# Mutating a minibinder against a fungal COQ10 START domain protein

The target was a coenzyme Q-binding protein COQ10 START domain-containing protein from the Helotiales, possibly a single domain of it.

Target sequence: MALYPPTTSPHTSPSSPVTSSLVPPIPVPTHGSKGTFAVLSKAIIPATPIEVLTLIRDTNTWPLWNTFCPACVISPRKTPIPKCGDLETGKEGWLELGSEATIDVHMEGDGLVEGSTRSRTQGLVVTRLEKIGEDGRKAFRIAWKGVGYSHWQLHSERVMEMVEVEGGGTDYVCWETFGGMLGSVVKMMVGAQLVDRFGDYSRDLREHFEKAKKGVET

The starting point was a helical minibinder of 92 residues: HPPTPKEEFDQLLQALKDAIPFSPSHTARIQELKDEAHAAYLAVAEAIGSGPEEEAAAARLKLLRRHQRKFVKKVAPYLKRELRRERRRARQ

In silico complex, binder last:
């Protein structure tokens, strides 16, 4: 598929359905290819690409599954929500193209632990929300960039792609590329934690749909 | 109002201090490193003052980024020491 980014991480398998690793920088929409490092995570998710995209966009659901980032507050918009092809837009609490939001980040992965107070706040702007599939194959992309630092100091962007797999389900690929003068500091301080948390995020998505598929709901 | 070179060095220092709490002695030392890097930039930047203004400004920016990178590299050992301390406490 010409719409896939050039990713070369190991294929996930039934015995390793989620992978996460530090990799060289992967191109991102806002900042191009000149970052310092990236975190790349993959999962096979037993749900359609649109179902996976919907779970990610609907921030009202995050407290129920997202151990890494259990909360998101979307700022009031100053501009109209742009049309994104056939994608549904305008639902309360959903991330839209151009949404400005603040997420709570739990670097210890304790976002759903009652009483947890150890978190960091991270601002973001949604930079992509689009269908990327061709020839009838369903595929979607959502991306957001971190805000709060000048580009030369520290910049980051997360890209998530959901691609229909033959036989059903979604090949989920997520990466975040970090750059700027402080990129090597971020890698040294939290690189390993980021790998773990991005893996947790991918696993949380997969497990959400595994529960729904088996008819177990809580 | 674009930040001055001094303000940019102060911003870098603050970003590093926000990433991990440094001991008081390490805080004092990284402050010294920031001041030294800023002073080193100023000493060389004076030499760039002649010639077309646009070219001189670009040269000063390139020089500023170089000294900022040197400062961040000099702080790295202190970050590693603070990380080791934090990891030892977590293992208790």
């Amino acid at each position: 598929m010409a719409l896939y980014p050039p990713t070369t991480s190991p294929h996930t398998s039934p015995s390793s359905p989620v992978t996460s690793s530090l990799v060289p920088p992967i191109p991102v929409p806002t900042h191009g290819s000149k970052g310092t490092f990236a975190v790349l995570s993959k999962a096979i998710i037993p749900a359609t690409p649109i179902e996976v995209l919907t779970l990610i966009r609907d921030t009202n659901t995050w407290p129920l599954w997202n151990t890494f980032c259990p909360a998101c507050v979307i700022s009031p918009r100053k501009t109209p929500i742009p049309k994104c092809g056939d994608l549904e837009t305008g639902k309360e609490g959903w991330l839209e193209l151009g949404s400005e939001a603040t997420i709570d980040v739990h670097m210890e992965g304790d976002g759903l632990v009652e009483g947890s107070t150890r978190s960091r706040t991270q601002g973001l702007v949604v930079t992509r929300l689009e269908k990327i599939g061709e020839d009838g194959r369903k595929a979607f992309r959502i991306a957001w960039k971190g805000v709060g630092y000048s580009h030369w100091q520290l910049h980051s962007e997360r890209v998530m792609e959901m691609v229909e797999v033959e036989g059903g389900g979604t090949d989920y690929v997520c990466w975040e590329t970090f750059g700027g003068m402080l990129g090597s500091v971020v890698k040294m301080m939290v690189g390993a934690q980021l790998v773990d948390r991005f893996g947790d995020y991918s696993r949380d998505l997969r497990e959400h749909f595994e529960k729904a598929k088996k008819g177990v709901e809580t | 109002h674009p930040p001055t070179p001094k303000e940019e060095f102060d911003q870098l220092l603050q970003a590093l201090k926000d990433a991990i709490p440094f001991s008081p002695s390490h805080t004092a030392r990284i402050q010294e490193l920031k001041d030294e890097a800023h002073a080193a930039y100023l000493a060389v930047a004076e030499a760039i003052g002649s010639g077309p203004e646009e070219e001189a400004a670009a040269a000063r920016l390139k020089l500023l980024r170089r000294h900022q990178r040197k400062f961040v590299k000099k702080v790295a050992p202190y970050l590693k020491r603070e990380l080791r301390r934090e990891r030892r406490r977590a293992r208790q």

The site had two parts: a loop and strand region around the target's Tyr149, Trp152 and Gln153, and a largely hydrophobic, mostly helical stretch from its Met181 to Val190. The binder faced it with helices 1 and 3 and the loop after helix 1.

Every structure and outcome here was computed, and none was measured in a laboratory. Each step applied mutations to the parent sequence, meaning the best binder design up to that point.

## Step 1: p.Glu8Leu and p.Lys80Tyr

We began at opposite ends of the interface, where Glu8 in helix 1 lay against the target's Trp152 and Lys80 in helix 3 against its Met188. The predictions suggested that these mutations might render the binder far less potent at binding than the parent sequence. No reliable pose emerged, so contacts could not tell us which was responsible.

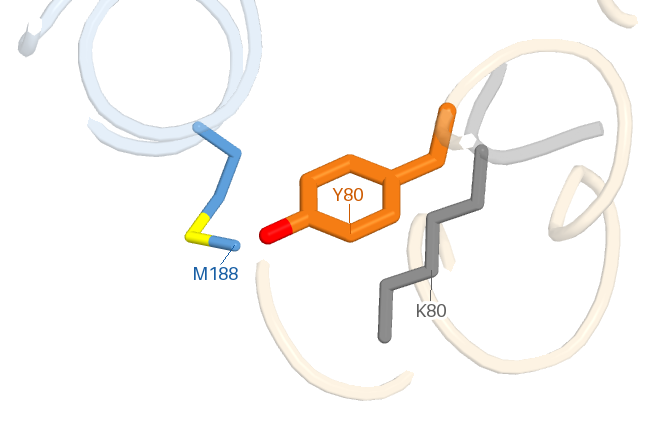
p.Lys80Tyr beside target Met188, with the old side chain gray, the new one orange and target residues blue. In every panel, a dashed line is a polar contact in that particular model; the description keeps to bonds found in a majority of the models.

## Step 2: p.Ala15Phe and p.Arg65Leu

Ala15 in helix 1 rested on the target's Tyr149, and Arg65 in helix 3 on its Trp152 and Met181. The variant's predicted affinity decreased sharply, and its placement became uncertain. Phenylalanine may have been too bulky for alanine's space, or leucine a poor substitute for a long, charged side chain.

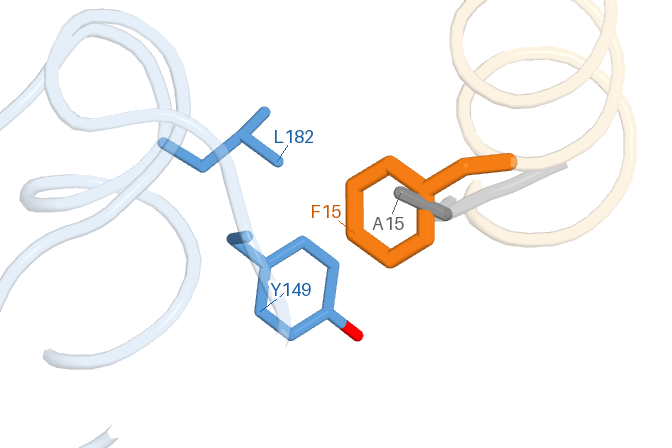
p.Ala15Phe, overlaid on the earlier design's pose, with target Tyr149 and Leu182.

## Step 3: p.Leu12Ile and p.Ile20Leu

Leu12 in helix 1 nestled among the target's Trp152, Met181 and Leu182, while Ile20 in the loop touched its Met189. The modelled interaction lost strength against the parent sequence, with no dependable pose. Both mutations only moved a branch in the side chain, suggesting that shape mattered at one position or both.

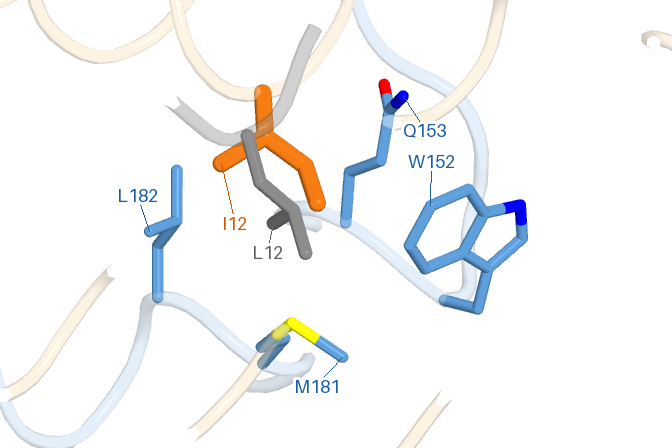
p.Leu12Ile with target Trp152, Gln153, Met181 and Leu182.

## Step 4: p.Leu12Gln and p.Leu83Met

Here Leu12 was paired with Leu83 in helix 3, which only grazed the target's Met188 and Met189. Relative to the parent sequence, the mutations made a much poorer predicted binder, without a settled pose. A polar amide in Leu12's hydrophobic surroundings was a plausible cause, though it was not tested alone.

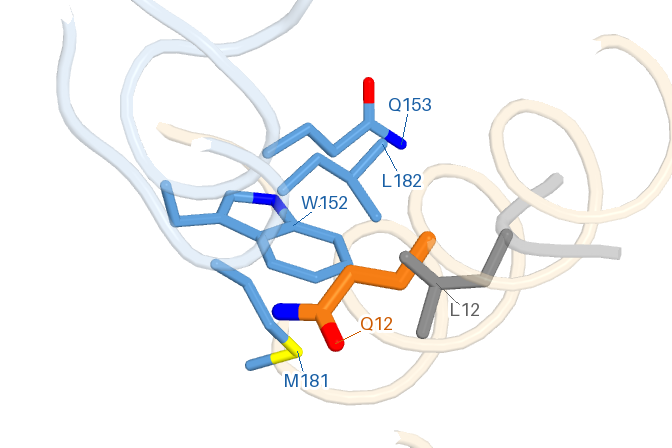
p.Leu12Gln, overlaid on the earlier pose, with target Trp152, Gln153, Met181 and Leu182.

## Step 5: p.Ile20Val and p.Arg65Lys

These mutations shortened Ile20, on the target's Met189, and Arg65, on its Trp152 and Met181. The computed result suggested a more potent binder, and this variant became the parent sequence.

Val20 still met Met189, while Lys65 kept only Trp152. The binder's Glu8 gained a backbone hydrogen bond with target Gln153, its Gln68 traded packing on Trp152 for a hydrogen bond, and its Leu16 left target Val185. Smaller side chains may have let the helices settle differently, but neither mutation could take the credit alone.

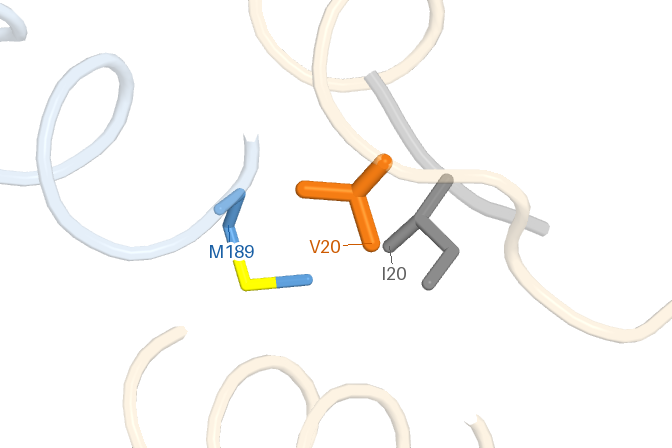
p.Ile20Val with target Met189.

## Step 6: p.Glu8Met and p.Lys65His

Glu8 now hydrogen-bonded with the target's Ser150 and Gln153 and, like Lys65, leaned on its Trp152. Predicted affinity fell steeply, and no convincing pose remained. Methionine could not replace glutamate's polar side chain, and histidine lacked lysine's reach; either might have mattered.

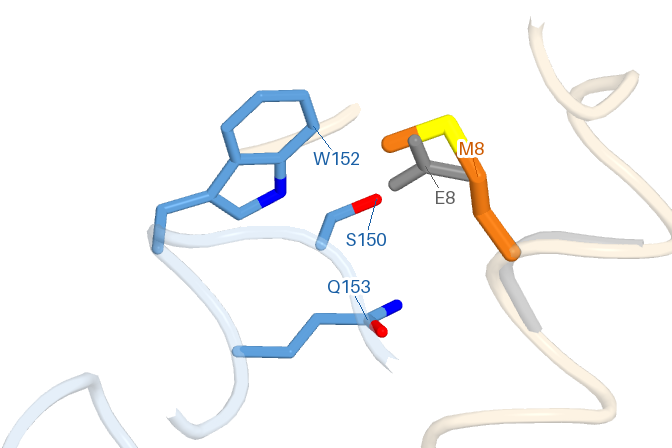
p.Glu8Met, overlaid on the earlier pose, with target Ser150, Trp152 and Gln153.

## Step 7: p.Gln11Asn and p.Leu79Gln

Gln11 in helix 1 brushed the target's Gly148, Tyr149, Ser150 and Gln153, and Leu79 in helix 3 skimmed its Val185, Met188 and Met189. The computed interaction was far weaker than that of the parent sequence, with no trustworthy pose. Such light contacts explained little, though glutamine may have suited Leu79's greasy neighbourhood poorly.

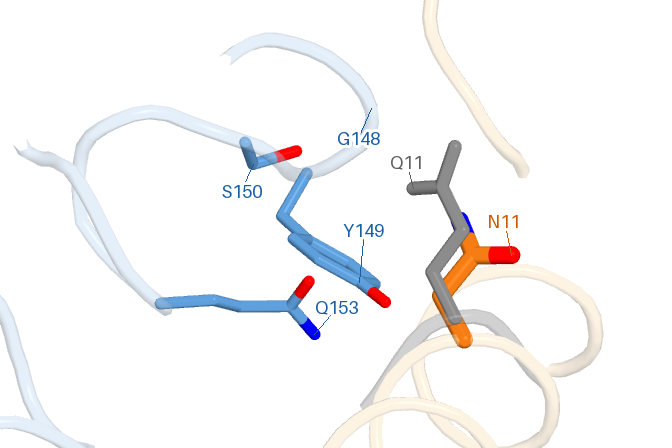
p.Gln11Asn with target Gly148, Tyr149, Ser150 and Gln153.

## Step 8: p.Asp18Leu and p.Ala19Pro

Late in helix 1, Asp18 hydrogen-bonded to the target's Tyr149, and Ala19 lightly touched its Arg120 and Val190. The mutations made a far poorer binder in the prediction, which left the pose unresolved. Leucine could not form that side-chain bond, and proline may have distorted the helix.

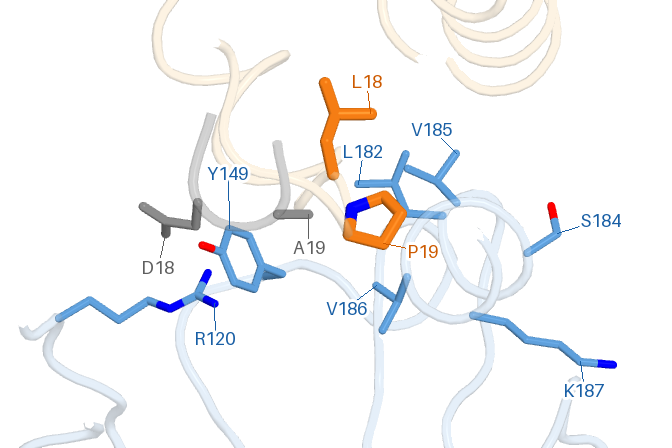
p.Asp18Leu and p.Ala19Pro, overlaid on the earlier pose, with target residues including Arg120, Tyr149 and Val186.

## Step 9: p.Lys17Leu and p.Gln68Phe

Lys17 in helix 1 had no lasting target contact, whereas Gln68 in helix 3 hydrogen-bonded to the target's Trp152 and lay on its Met181. The pair looked likely to render the binder much less potent, and its predicted position was unreliable. Exchanging Gln68's amide for a bulky ring seemed the likelier cause.

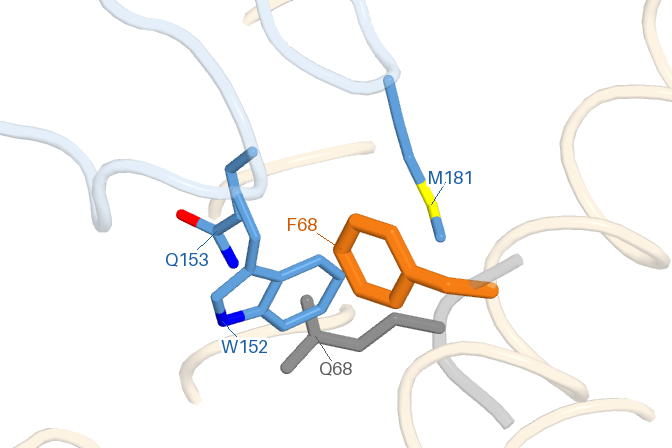
p.Gln68Phe with target Trp152, Gln153 and Met181.

## Step 10: p.Leu12Glu and p.Leu83Glu

In this parent sequence, Leu12 sat against the target's Gln153, Met181 and Leu182, and Leu83 against its Met189. Modelled affinity decreased greatly, leaving no firm pose. Burying a charge is costly, which probably mattered more at the enclosed position 12.

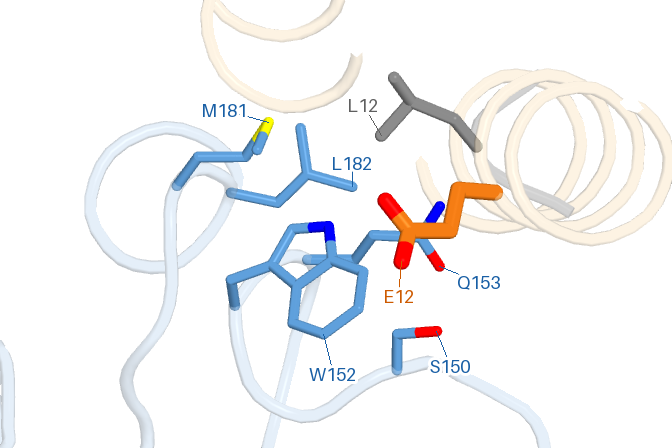
p.Leu12Glu, overlaid on the earlier pose, with target Ser150, Trp152, Gln153, Met181 and Leu182.

## Step 11: p.Glu8Val and p.Gln11Met

Both residues faced the same target loop, Glu8 engaging Ser150, Trp152 and Gln153, and Gln11 lightly touching nearby. The predicted interaction lost much of its strength, and the binder could not be placed with confidence. This patch may have needed polar partners, and valine also favors helices less than glutamate does.

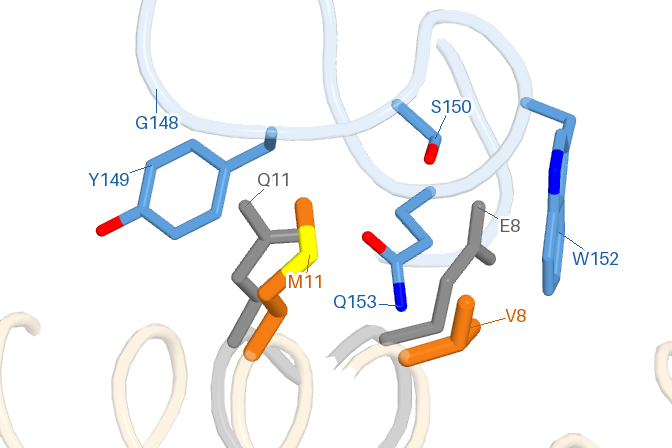
p.Glu8Val and p.Gln11Met with target Gly148, Tyr149, Ser150, Trp152 and Gln153.

## Step 12: p.Ala15Val and p.Arg69Asn

Ala15 rested on the target's Tyr149, and Arg69 in helix 3 on its Met181. Relative to the parent sequence, the mutations made a poorer predicted binder.

Val15 kept Tyr149 and reached target Leu182, but the binder's Leu16 lost Leu182 and its Asp18 lost the hydrogen bond to Tyr149. Asn69 scarcely reached Met181. Extra bulk at position 15 may have displaced its neighbours, while the shorter asparagine gave up packing.

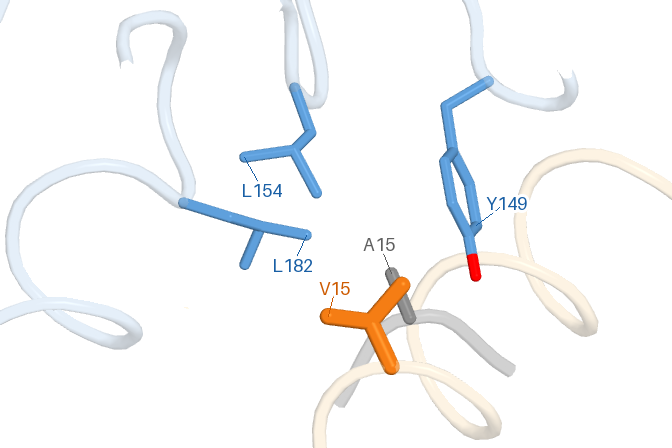
p.Ala15Val with target Tyr149, Leu154 and Leu182.

## Step 13: p.Gln11Ser and p.Gln68Phe

Gln11 sat at the fringe of the target loop, and Gln68 engaged the target's Trp152 and Met181. The prediction pointed to far less potent binding and offered no secure pose. Phe68 had now fared badly with different partners, strengthening the suspicion against it without isolating it.

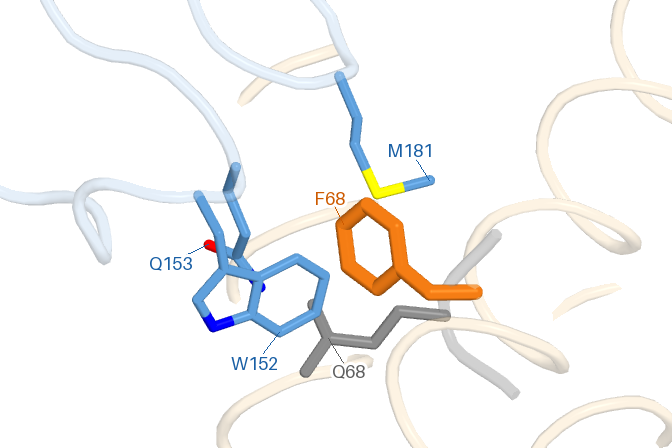
p.Gln68Phe with target Trp152, Gln153 and Met181.

## Step 14: p.Glu82Ala and p.Leu83Asp

Toward the end of helix 3, Glu82 made no regular target contact and Leu83 lay on the target's Met189. Predicted affinity was roughly maintained, and the parent sequence stayed unchanged. Ala82 and Asp83 each grazed Met189. Position 83 seemed peripheral enough to accept a charge here, although removing Glu82 may have compensated.

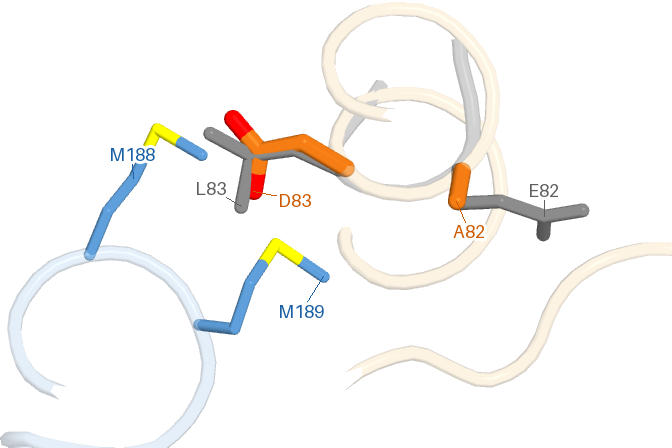
p.Leu83Asp and p.Glu82Ala with target Met188 and Met189.

## Step 15: p.Lys65Arg and p.Ala76Tyr

Lys65, on the target's Trp152, went back to arginine, while Ala76 in helix 3 had no steady target contact. The modelled interaction gained greatly in strength, and this variant became the parent sequence.

Tyr76 spread across the target's Ser184, Val185 and Met188, and Arg65 stayed on Trp152. The binder's Val20 added target Val186, and its Gln68 returned from hydrogen bonding to packing on Trp152. Its Glu8 lost both the Trp152 contact and the backbone bond with Gln153. A ring covering hydrophobic surface beyond alanine's reach offered the likeliest explanation, although arginine may have contributed.

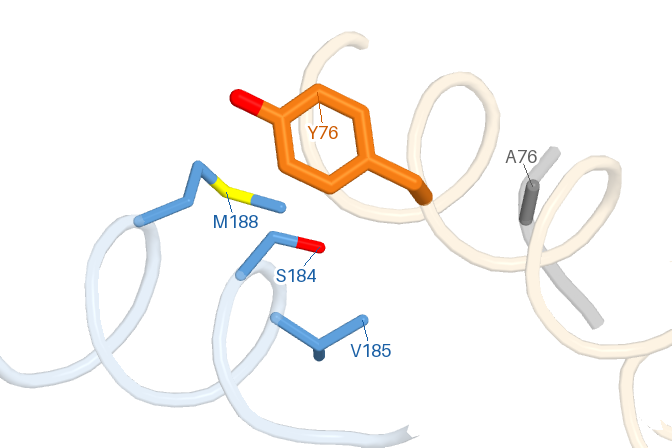
p.Ala76Tyr with target Ser184, Val185 and Met188.

## Step 16: p.Thr27Ile and p.Leu83Arg

Thr27 in helix 2 made no consistent contact, and Leu83 touched the target's Met189. Relative to the new parent sequence, the mutations made a much poorer predicted binder.

Ile27 remained uninvolved, and Arg83 still lay on Met189. The binder's Leu79 gained target Val185 and Met188, but packing was lost between its Asp18, Val20 and Tyr76 and the target's Tyr149, Val186 and Ser184, respectively. The binder may have shifted as a whole.

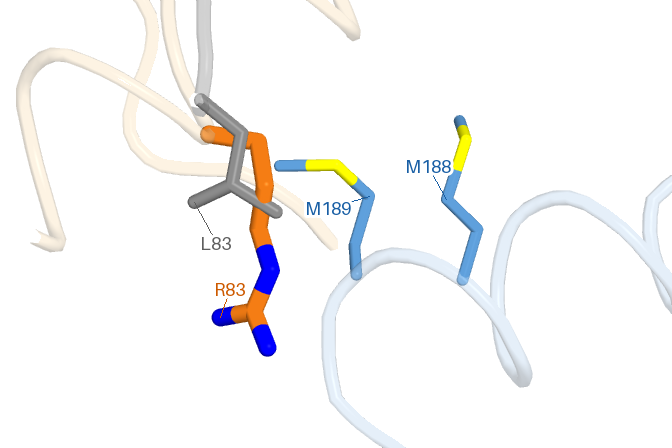
p.Leu83Arg with target Met188 and Met189.

## Step 17: p.Leu13Phe and p.His26Gln

Neither Leu13 in helix 1 nor His26 in helix 2 touched the target steadily. The prediction suggested that these mutations might render the binder less potent.

The new residues made no steady contact either. The binder's Glu8, Gln11 and Leu12 gained contacts with target Trp152, Gln153 and Met181, respectively, while Leu12, Asp18 and Val20 lost packing on target Gln153, Tyr149 and Val186. The cause was unclear, but may have lain within the binder's fold.

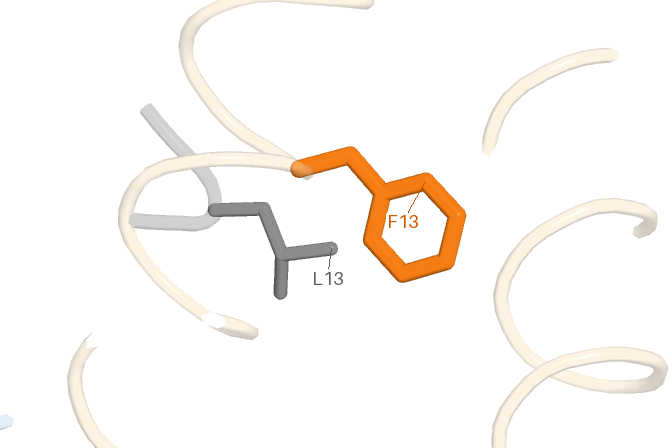
p.Leu13Phe, with no target residue near enough to draw.

## Step 18: p.Pro24Gly and p.Leu83Arg

Pro24 in helix 2 had no persistent contact, while Leu83 rested on the target's Met189. The variant's predicted affinity decreased.

Gly24 stayed clear of the target. Arg83 lay on Met189 and hydrogen-bonded to the target backbone at Met188 and Met189, and the binder's Leu79 gained target Val185. However, its Leu12 left Gln153 and its Asp18 lost the hydrogen bond to Tyr149. New bonds at the edge apparently did not offset losses along helix 1, and glycine may have loosened the fold.

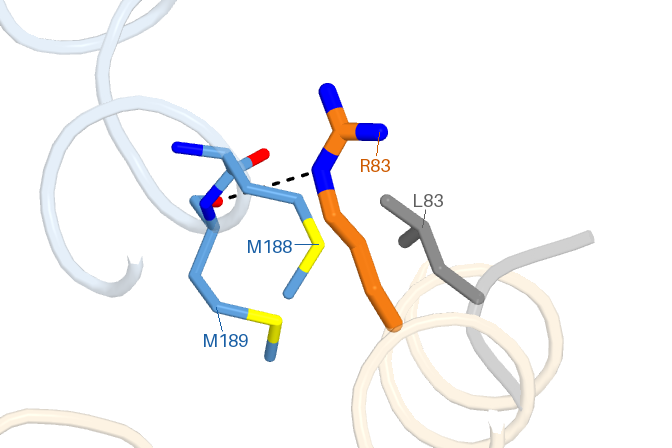
p.Leu83Arg with target Met188 and Met189.

## What this target wanted

The best design came from step 15: HPPTPKEEFDQLLQALKDAVPFSPSHTARIQELKDEAHAAYLAVAEAIGSGPEEEAAAARLKLLRRHQRKFVKKVYPYLKRELRRERRRARQ

It differed from the start by p.Ile20Val and p.Ala76Tyr, since position 65 had returned to arginine. It was predicted to bind far better than the start, with a confidently modelled interface.

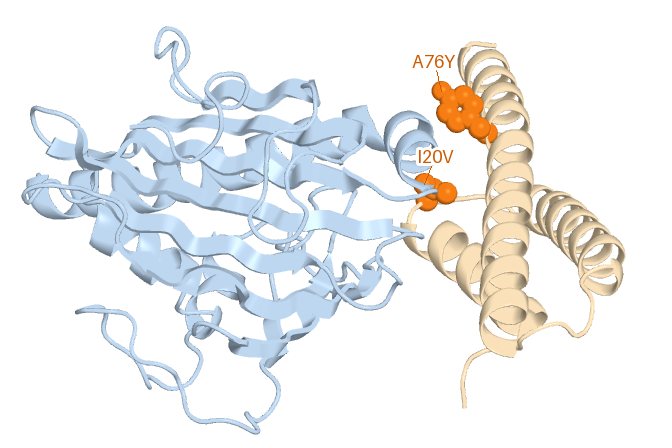
The final complex, with the target pale blue, the binder pale orange and side chains differing from the start as orange spheres.

The predictions favored hydrophobic coverage of the target's Met181 to Met189. The binder's Leu12, Leu16 and Val72 gathered around Leu182, Val20 met Val186 and Met189, and Tyr76 lay across Ser184, Val185 and Met188. Its Leu79, Lys80 and Leu83 covered Met188 and Met189.

Beside the target's Tyr149, they favored a small Ala15 and a hydrogen-bonding Asp18, with the Ala19 backbone bonding to target Arg120. Around the target's Trp152 and Met181, they favored long polar side chains: Arg or Lys at 65, Gln68 and Arg69.

They disfavored variants with Leu12 replaced, hydrophobic residues at 8, added bulk at 15, proline at 19, phenylalanine at 68 or arginine at 83. Because every step changed two residues together, these cautions remained inferences about the individual positions.